Student: The target is a HesB/YadR/YfhF-family protein from Sphaerobacteraceae: MIEVTERALDELEAIREASNPQPGQGITLVVDDSGDLGLALAWPQEDDQVVERDGQPVIIIPKVLMDPLDGVIIDYQDVPGQEGFTLTRP

The starting design is a nanobody, numbered sequentially along its chain: QVQLQESGGGLVQPGGSLRLSCAASGDTSSIFRVGWYRQAPGHQRELVAVKLSERRSRYTESVKGRFTISRDNARKMVYLQMNSLKPEDTAVYYCNARSSKDVRLGRPVDSYWGQGTQVTVSS

Computed backbone of the complex, before any changes:
Amino acid sequence: MIEVTERALDELEAIREASNPQPGQGITLVVDDSGDLGLALAWPQEDDQVVERDGQPVIIIPKVLMDPLDGVIIDYQDVPGQEGFTLTRP
Amino acid sequence: QVQLQESGGGLVQPGGSLRLSCAASGDTSSIFRVGWYRQAPGHQRELVAVKLSERRSRYTESVKGRFTISRDNARKMVYLQMNSLKPEDTAVYYCNARSSKDVRLGRPVDSYWGQGTQVTVSS
């Protein structure tokens, strides 16, 4: 199971709103050409892990990423020069 | 690329007010977060206020009720209204914007900073 902290959800919700989503769209994770995880708008699919706020999806973890990301905590650090989403395993 | 330029700093007496402005230029369409930070000599830069959406703003505790962040997307402006100023508010104030373009988990987000504007609160 992937954990997403409240701090990360705040930032993901802001990204979603700034992206002009259609109803029911949330932020999903996509793997880029370098193997890094990027963000995109999507509708939830069957068996995705979805974290909602106020009845709207905020972040969608695609089923195919659940095993690779098992036990990962997605957080956000807000330190100048080091701002961004972090991935950690406890 | 986004460029940010602050203005409106200056010398003010305790209890006074200032309004800081930040003009943004370049491609601002992906900006999801705007904010103000401040840095006093010998201290780390600290968050003052952040505007996450039209309805959501966050403030550091010491400025709550006194400072207001606002954003005018049509004019590409970010403002910080500072009321009831205190000597401890003396600092260089920096405008900050963050872009959702090319965000990757585990890597820094694209962050843009202005050059800073000095605010001095002194009798």
């Amino acid at each position: 199971m992937i954990e997403v902290t409240e701090r990360a959800l705040d930032e993901l919700e802001a990204i979603r709103e700034a992206s002009n989503p259609q109803p029911g769209q949330g932020i999903t994770l996509v793997v880029d050409d370098s193997g890094d995880l990027g963000l995109a708008l999507a509708w939830p699919q069957e068996d995705d892990q979805v974290v909602e706020r106020d009845g709207q999806p905020v972040i969608i973890i695609p089923k195919v990423l659940m095993d690779p990301l098992d036990g990962v905590i997605i957080d956000y650090q807000d330190v100048p020069g080091q701002e961004g989403f972090t991935l950690t395993r406890p | 690329q986004v460029q940010l330029q602050e203005s409106g700093g200056g010398l003010v007496q305790p209890g006074g007010s200032l309004r800081l402005s930040c003009a943004a230029s370049g491609d601002t369409s992906s900006i999801f977060r705007v904010g103000w930070y401040r840095q006093a000599p010998g201290h780390q830069r600290e968050l003052v206020a952040v505007k996450l959406s039209e309805r959501r703003s966050r403030y550091t505790e010491s400025v709550k009720g006194r400072f207001t962040i606002s954003r005018d997307n049509a004019r590409k402006m970010v403002y910080l209204q500072m009321n009831s100023l205190k000597p401890e508010d003396t600092a260089v104030y920096y405008c900050n914007a963050r872009s959702s373009k090319d965000v990757r988990l585990g890597r820094p987000v694209d962050s843009y900073w202005g050059q800073g504007t000095q605010v001095t609160v002194s009798s």

How does it sit?

Tutor: Its CDR3 loop sets L105 among the target's L29, L37, L39, I74, F85 and L87, and makes backbone hydrogen bonds with L37, F85 and E83. In CDR1, F32 rests against the target's helix at A14 and I15, while arginines from all three loops meet surrounding acidic residues. All structures and binding effects here are computed rather than measured, and may be mistaken.

Student: The binder's R107 forms a salt bridge with the target's D36. With R107G, should we expect improvement?

Tutor: No, expect a decline. Glycine only grazes the target's G84 and F85, and leaving D36 without this partner probably accounts for the cost.

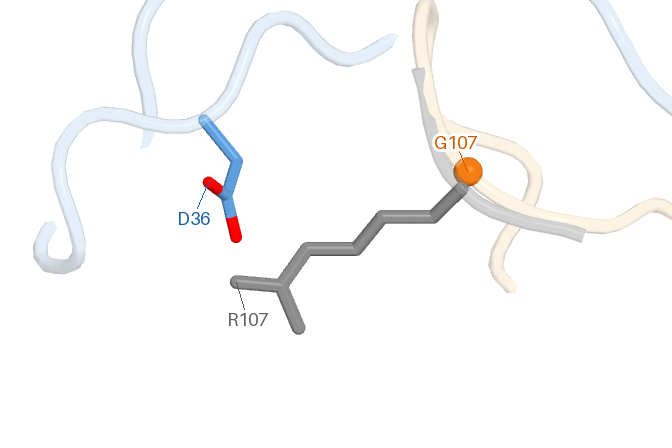
R107G beside the target's D36, with the old side chain gray, the new one orange and target residues blue. In every panel, a dashed line is a polar contact in that particular model; only those that persist from model to model count as bonds in the text.

Student: What's the verdict on R107F, replacing that same bridge-forming arginine?

Tutor: Unfavourable, with weaker predicted binding. The ring lies against the target's D36 but offers it neither charge nor hydrogen bond, so bulk seems insufficient.

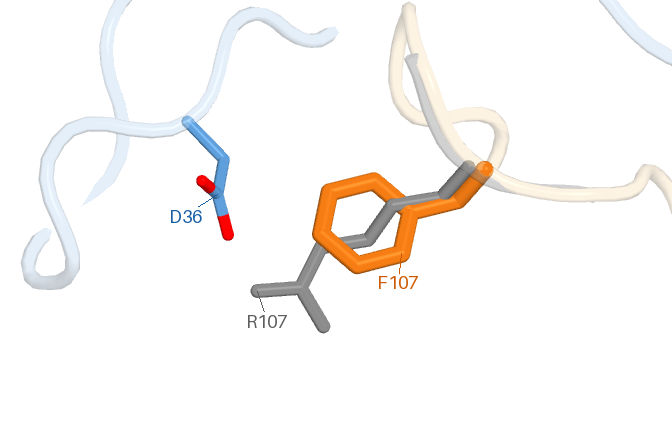
R107F with the target's D36.

Student: In CDR3, S111 brushes the target's E83. Does S111T leave affinity intact?

Tutor: No, predicted affinity drops. Threonine is just as peripheral, but the binder's R98 loses its bridge to E83, and framework residue Y37 its hydrogen bond to the target's D78. The branched side chain may disturb its neighbours.

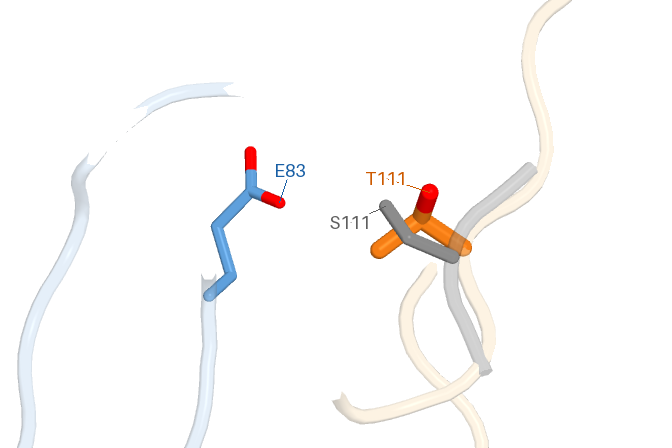
S111T with the target's E83.

Student: The binder's V103 touches the target's L39 and F85. If we make V103A, do we lose affinity?

Tutor: No, predicted affinity is kept. Alanine only skims the target's L37, G38 and L39, so valine's packing appears dispensable. The starting design remains the incumbent, since ties don't displace it.

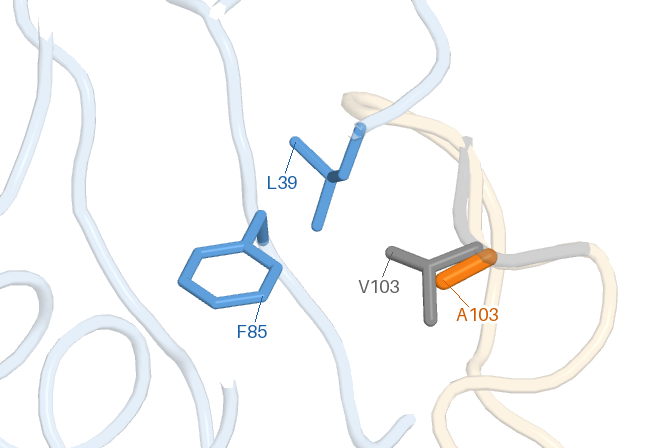
V103A with the target's L39 and F85.

Student: The binder's G106 hydrogen-bonds to the target's F85, backbone to backbone. Would G106A loosen the grip?

Tutor: Yes, sharply, in the prediction. The bond survives and alanine touches the target's L87, but the binder's Y37 and V109 lose contacts. Perhaps the loop needs glycine's small size or backbone freedom.

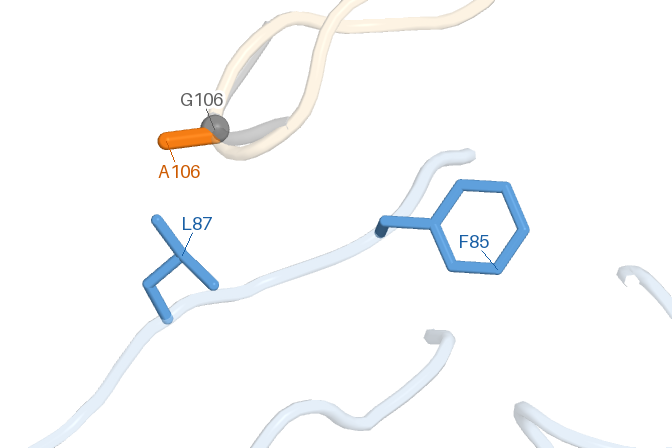
G106A with the target's F85 and L87.

Student: Back at S111, on the fringe of the target's E83, should we expect S111N to help?

Tutor: No, expect no meaningful change. Asparagine hydrogen-bonds to E83, but the binder's R33 and Y37 let go of the target's D78, possibly cancelling the gain.

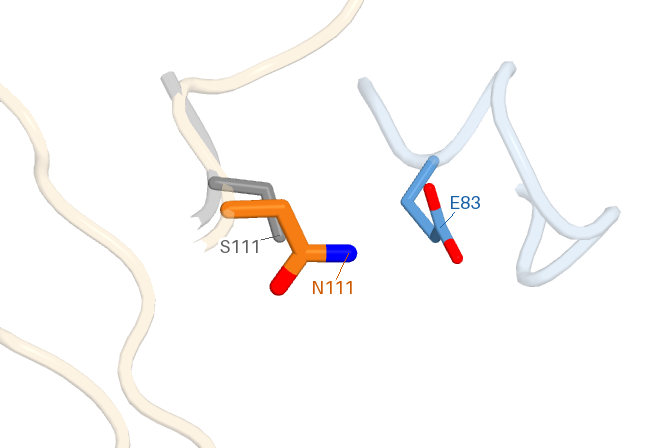
S111N with the target's E83.

Student: The binder's L105 sits in the target's hydrophobic cluster and bonds to the backbone of L37. What's the verdict on L105T?

Tutor: Strongly unfavourable for predicted binding. No reliable pose emerges, so there are no new contacts to read. Threonine is presumably too short and polar for that pocket.

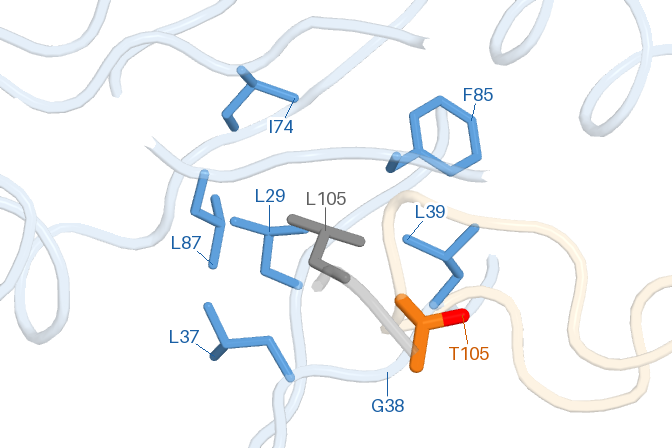
L105T laid onto the earlier design's pose, with the target's L29, L37, L39, I74, F85 and L87.

Student: Does L105H, replacing the same pocket leucine with a ring, leave affinity intact?

Tutor: No, predicted affinity drops steeply, and again the pose is uncertain. Histidine has size, but its flat, polar ring probably suits these greasy surroundings poorly.

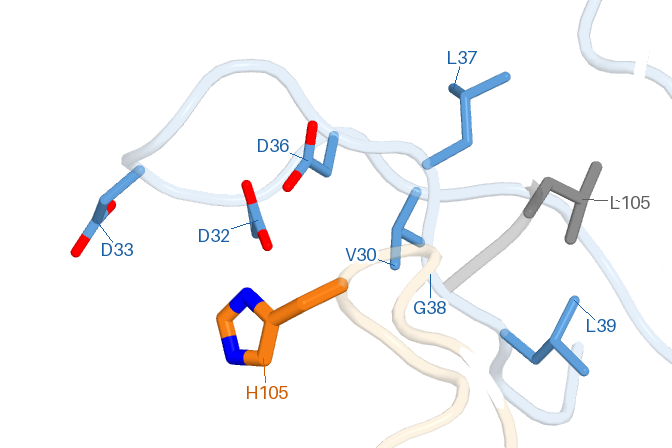
L105H laid onto the earlier design's pose, near the target's D32, D36, L37 and L39.

Student: If we make R107Q, changing the arginine paired with the target's D36, do we lose affinity?

Tutor: No, it is predicted to hold. Glutamine hydrogen-bonds to D36, which glycine and phenylalanine did not, suggesting a polar partner is enough. The binder's R58 loses its bridge to the target's E11 in all three variants, so that cannot explain the difference.

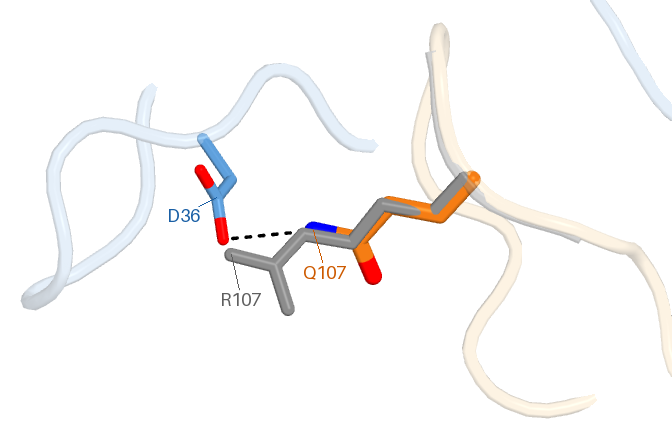
R107Q with the target's D36.

Student: The binder's F32 leans on the target's A14 and I15. Would the F32W variant lose grip?

Tutor: No, its modelled grip tightens. Tryptophan keeps both contacts and adds a hydrogen bond to the target's E11. Its broad ring and NH group plausibly suit a hydrophobic patch with an acidic edge. This variant becomes the incumbent.

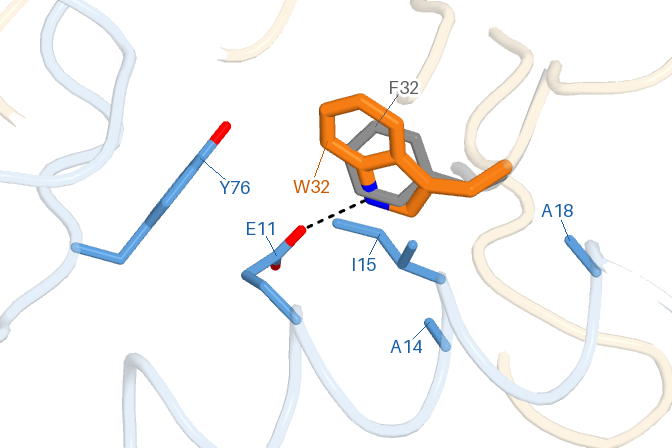
F32W with the target's E11, A14, I15, A18 and Y76.

Student: On that incumbent, V103 still meets the target's L39 and F85. Should we expect V103R to improve things?

Tutor: No, expect a large decline. Arginine touches L39 and gains a backbone bond with it, but the binder's L105 loses the target's L29, and S100 loses I15. Since alanine was tolerated, a long, charged side chain probably unsettles the loop.

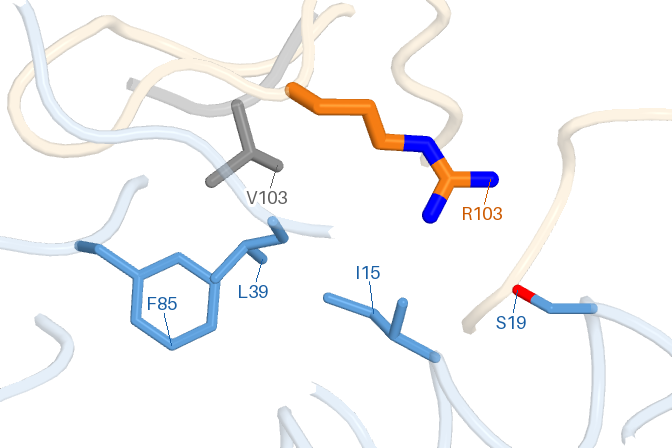
V103R with the target's I15, S19, L39 and F85.

Student: The binder's W32 now engages the target's E11, A14 and I15. What's the verdict on W32S?

Tutor: Unfavourable, with much weaker predicted binding. Serine retains only I15, and new CDR2 contacts fail to compensate. The helix seems to need a large ring covering it.

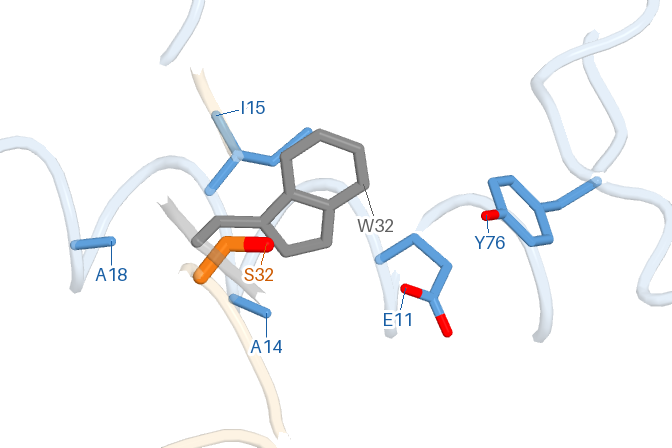
W32S with the target's E11, A14, I15, A18 and Y76.

Student: In CDR3, R98 hydrogen-bonds to the target's Y76 and bridges D78 and E83. Does R98K leave affinity unchanged?

Tutor: No, predicted affinity actually increases. Lysine keeps only E83, but the binder's Y37 now touches and hydrogen-bonds to E83 too, and R58 settles against the target's R7. The smaller charged group may let its neighbours fit better. R98K joins F32W in the incumbent.

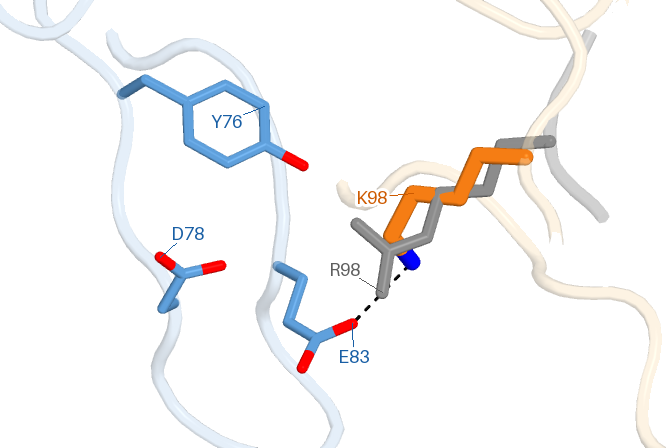
R98K with the target's Y76, D78 and E83.

Student: In CDR2, S53 just reaches the target's E17. If we make S53V, do we lose affinity?

Tutor: No, computed affinity is about the same. Valine nestles against the target's A14 and E17, while the binder's Y37 loses its packing with E83, perhaps an even trade.

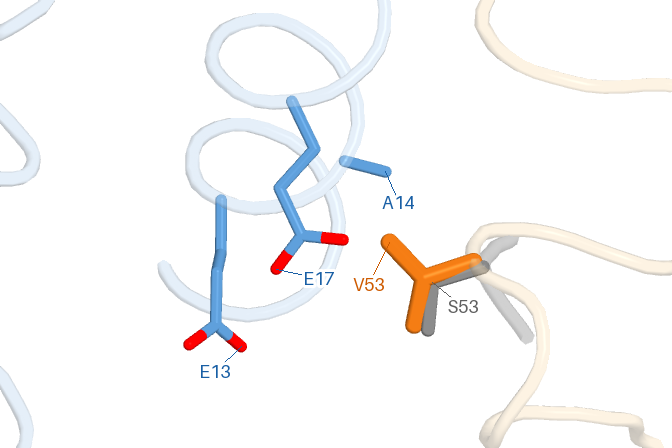
S53V with the target's E13, A14 and E17.

Student: The binder's R104 bridges the target's D32 and lies along D36. Would R104N loosen the grip?

Tutor: No, the predicted grip stays much the same. Asparagine keeps only D36, and the binder's R58 regains a bridge to the target's D10. The D32 bridge appears expendable.

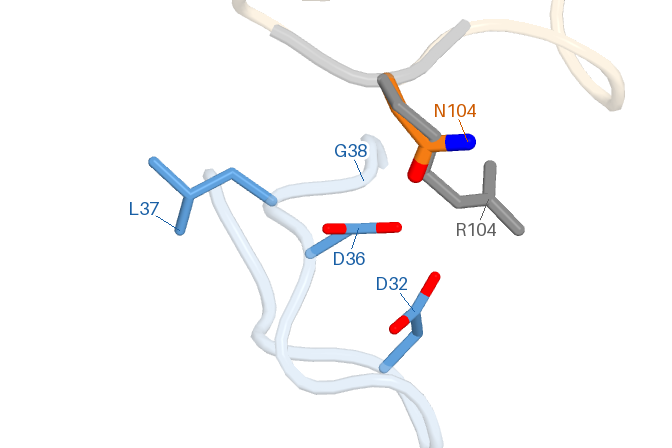
R104N with the target's D32, D36, L37 and G38.

Student: In the incumbent's CDR2, R55 forms a salt bridge with the target's E17. Should we expect R55N to improve binding?

Tutor: No, expect little change. Asparagine makes no lasting contact with the target, so that bridge probably contributes little on balance.

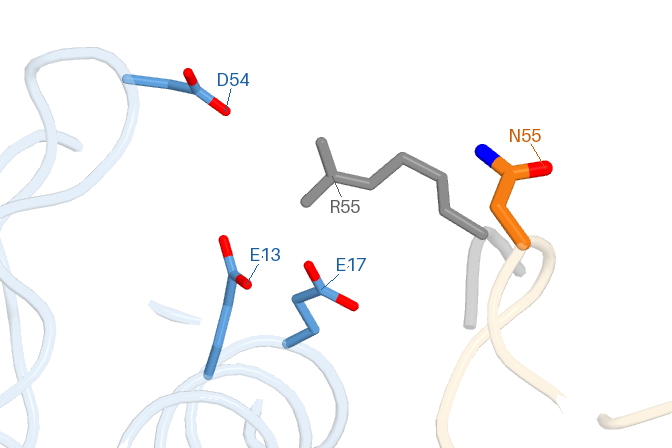
R55N with the target's E13, E17 and D54.

Student: And the verdict on R55G, replacing the same partner of the target's E17?

Tutor: Favourable: predicted binding improves. Glycine makes no lasting contact either, but the binder's L52 now meets the target's A14, while S53 bonds to the backbone of A14 and touches A18. Asparagine also removed the charge without benefit, so glycine's flexibility may be what lets CDR2 settle against the helix. R55G is carried forward.

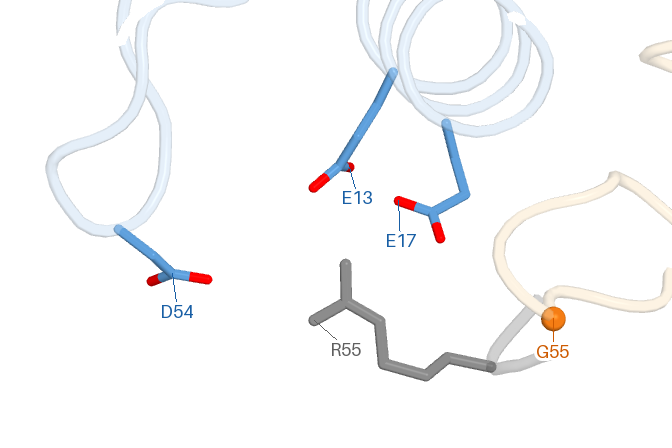
R55G with the target's E13, E17 and D54.

Student: Which design is best overall?

Tutor: The one combining F32W, R55G and R98K, which has a confidently modelled interface and is predicted to bind far better than the start: QVQLQESGGGLVQPGGSLRLSCAASGDTSSIWRVGWYRQAPGHQRELVAVKLSEGRSRYTESVKGRFTISRDNARKMVYLQMNSLKPEDTAVYYCNAKSSKDVRLGRPVDSYWGQGTQVTVSS

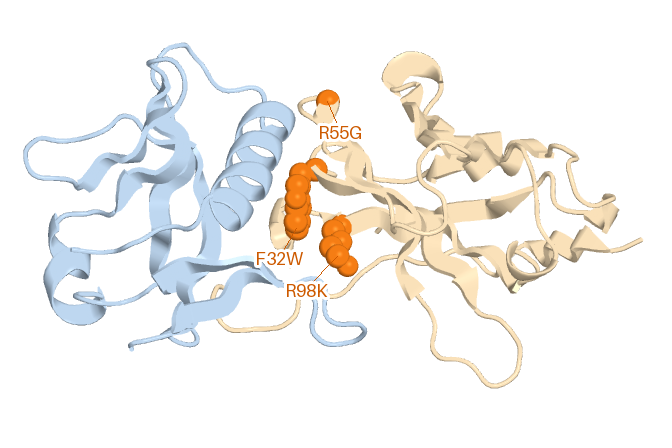
The final complex, with the target pale blue, the binder pale orange and side chains that differ from the start as orange spheres.

Student: So what does this target want from a binder?

Tutor: The predictions favor leucine at binder position 105 for the hydrophobic pocket, with glycine at 106 bonding to the target's F85 backbone. They favor a large aromatic at 32 over the target's A14 and I15, best of those tried being tryptophan, which also bonds to E11. Lysine suits 98 opposite the target's E83, glycine suits 55, and 107 wants a polar partner for D36, either arginine or glutamine.

They argue against polar residues at 105, alanine at 106, arginine at 103, serine at 32, threonine at 111, and glycine or phenylalanine at 107. Although this surface is acidic, the salt bridges from binder positions 55 and 104 look optional, and hydrophobic fit and loop shape appear to matter more.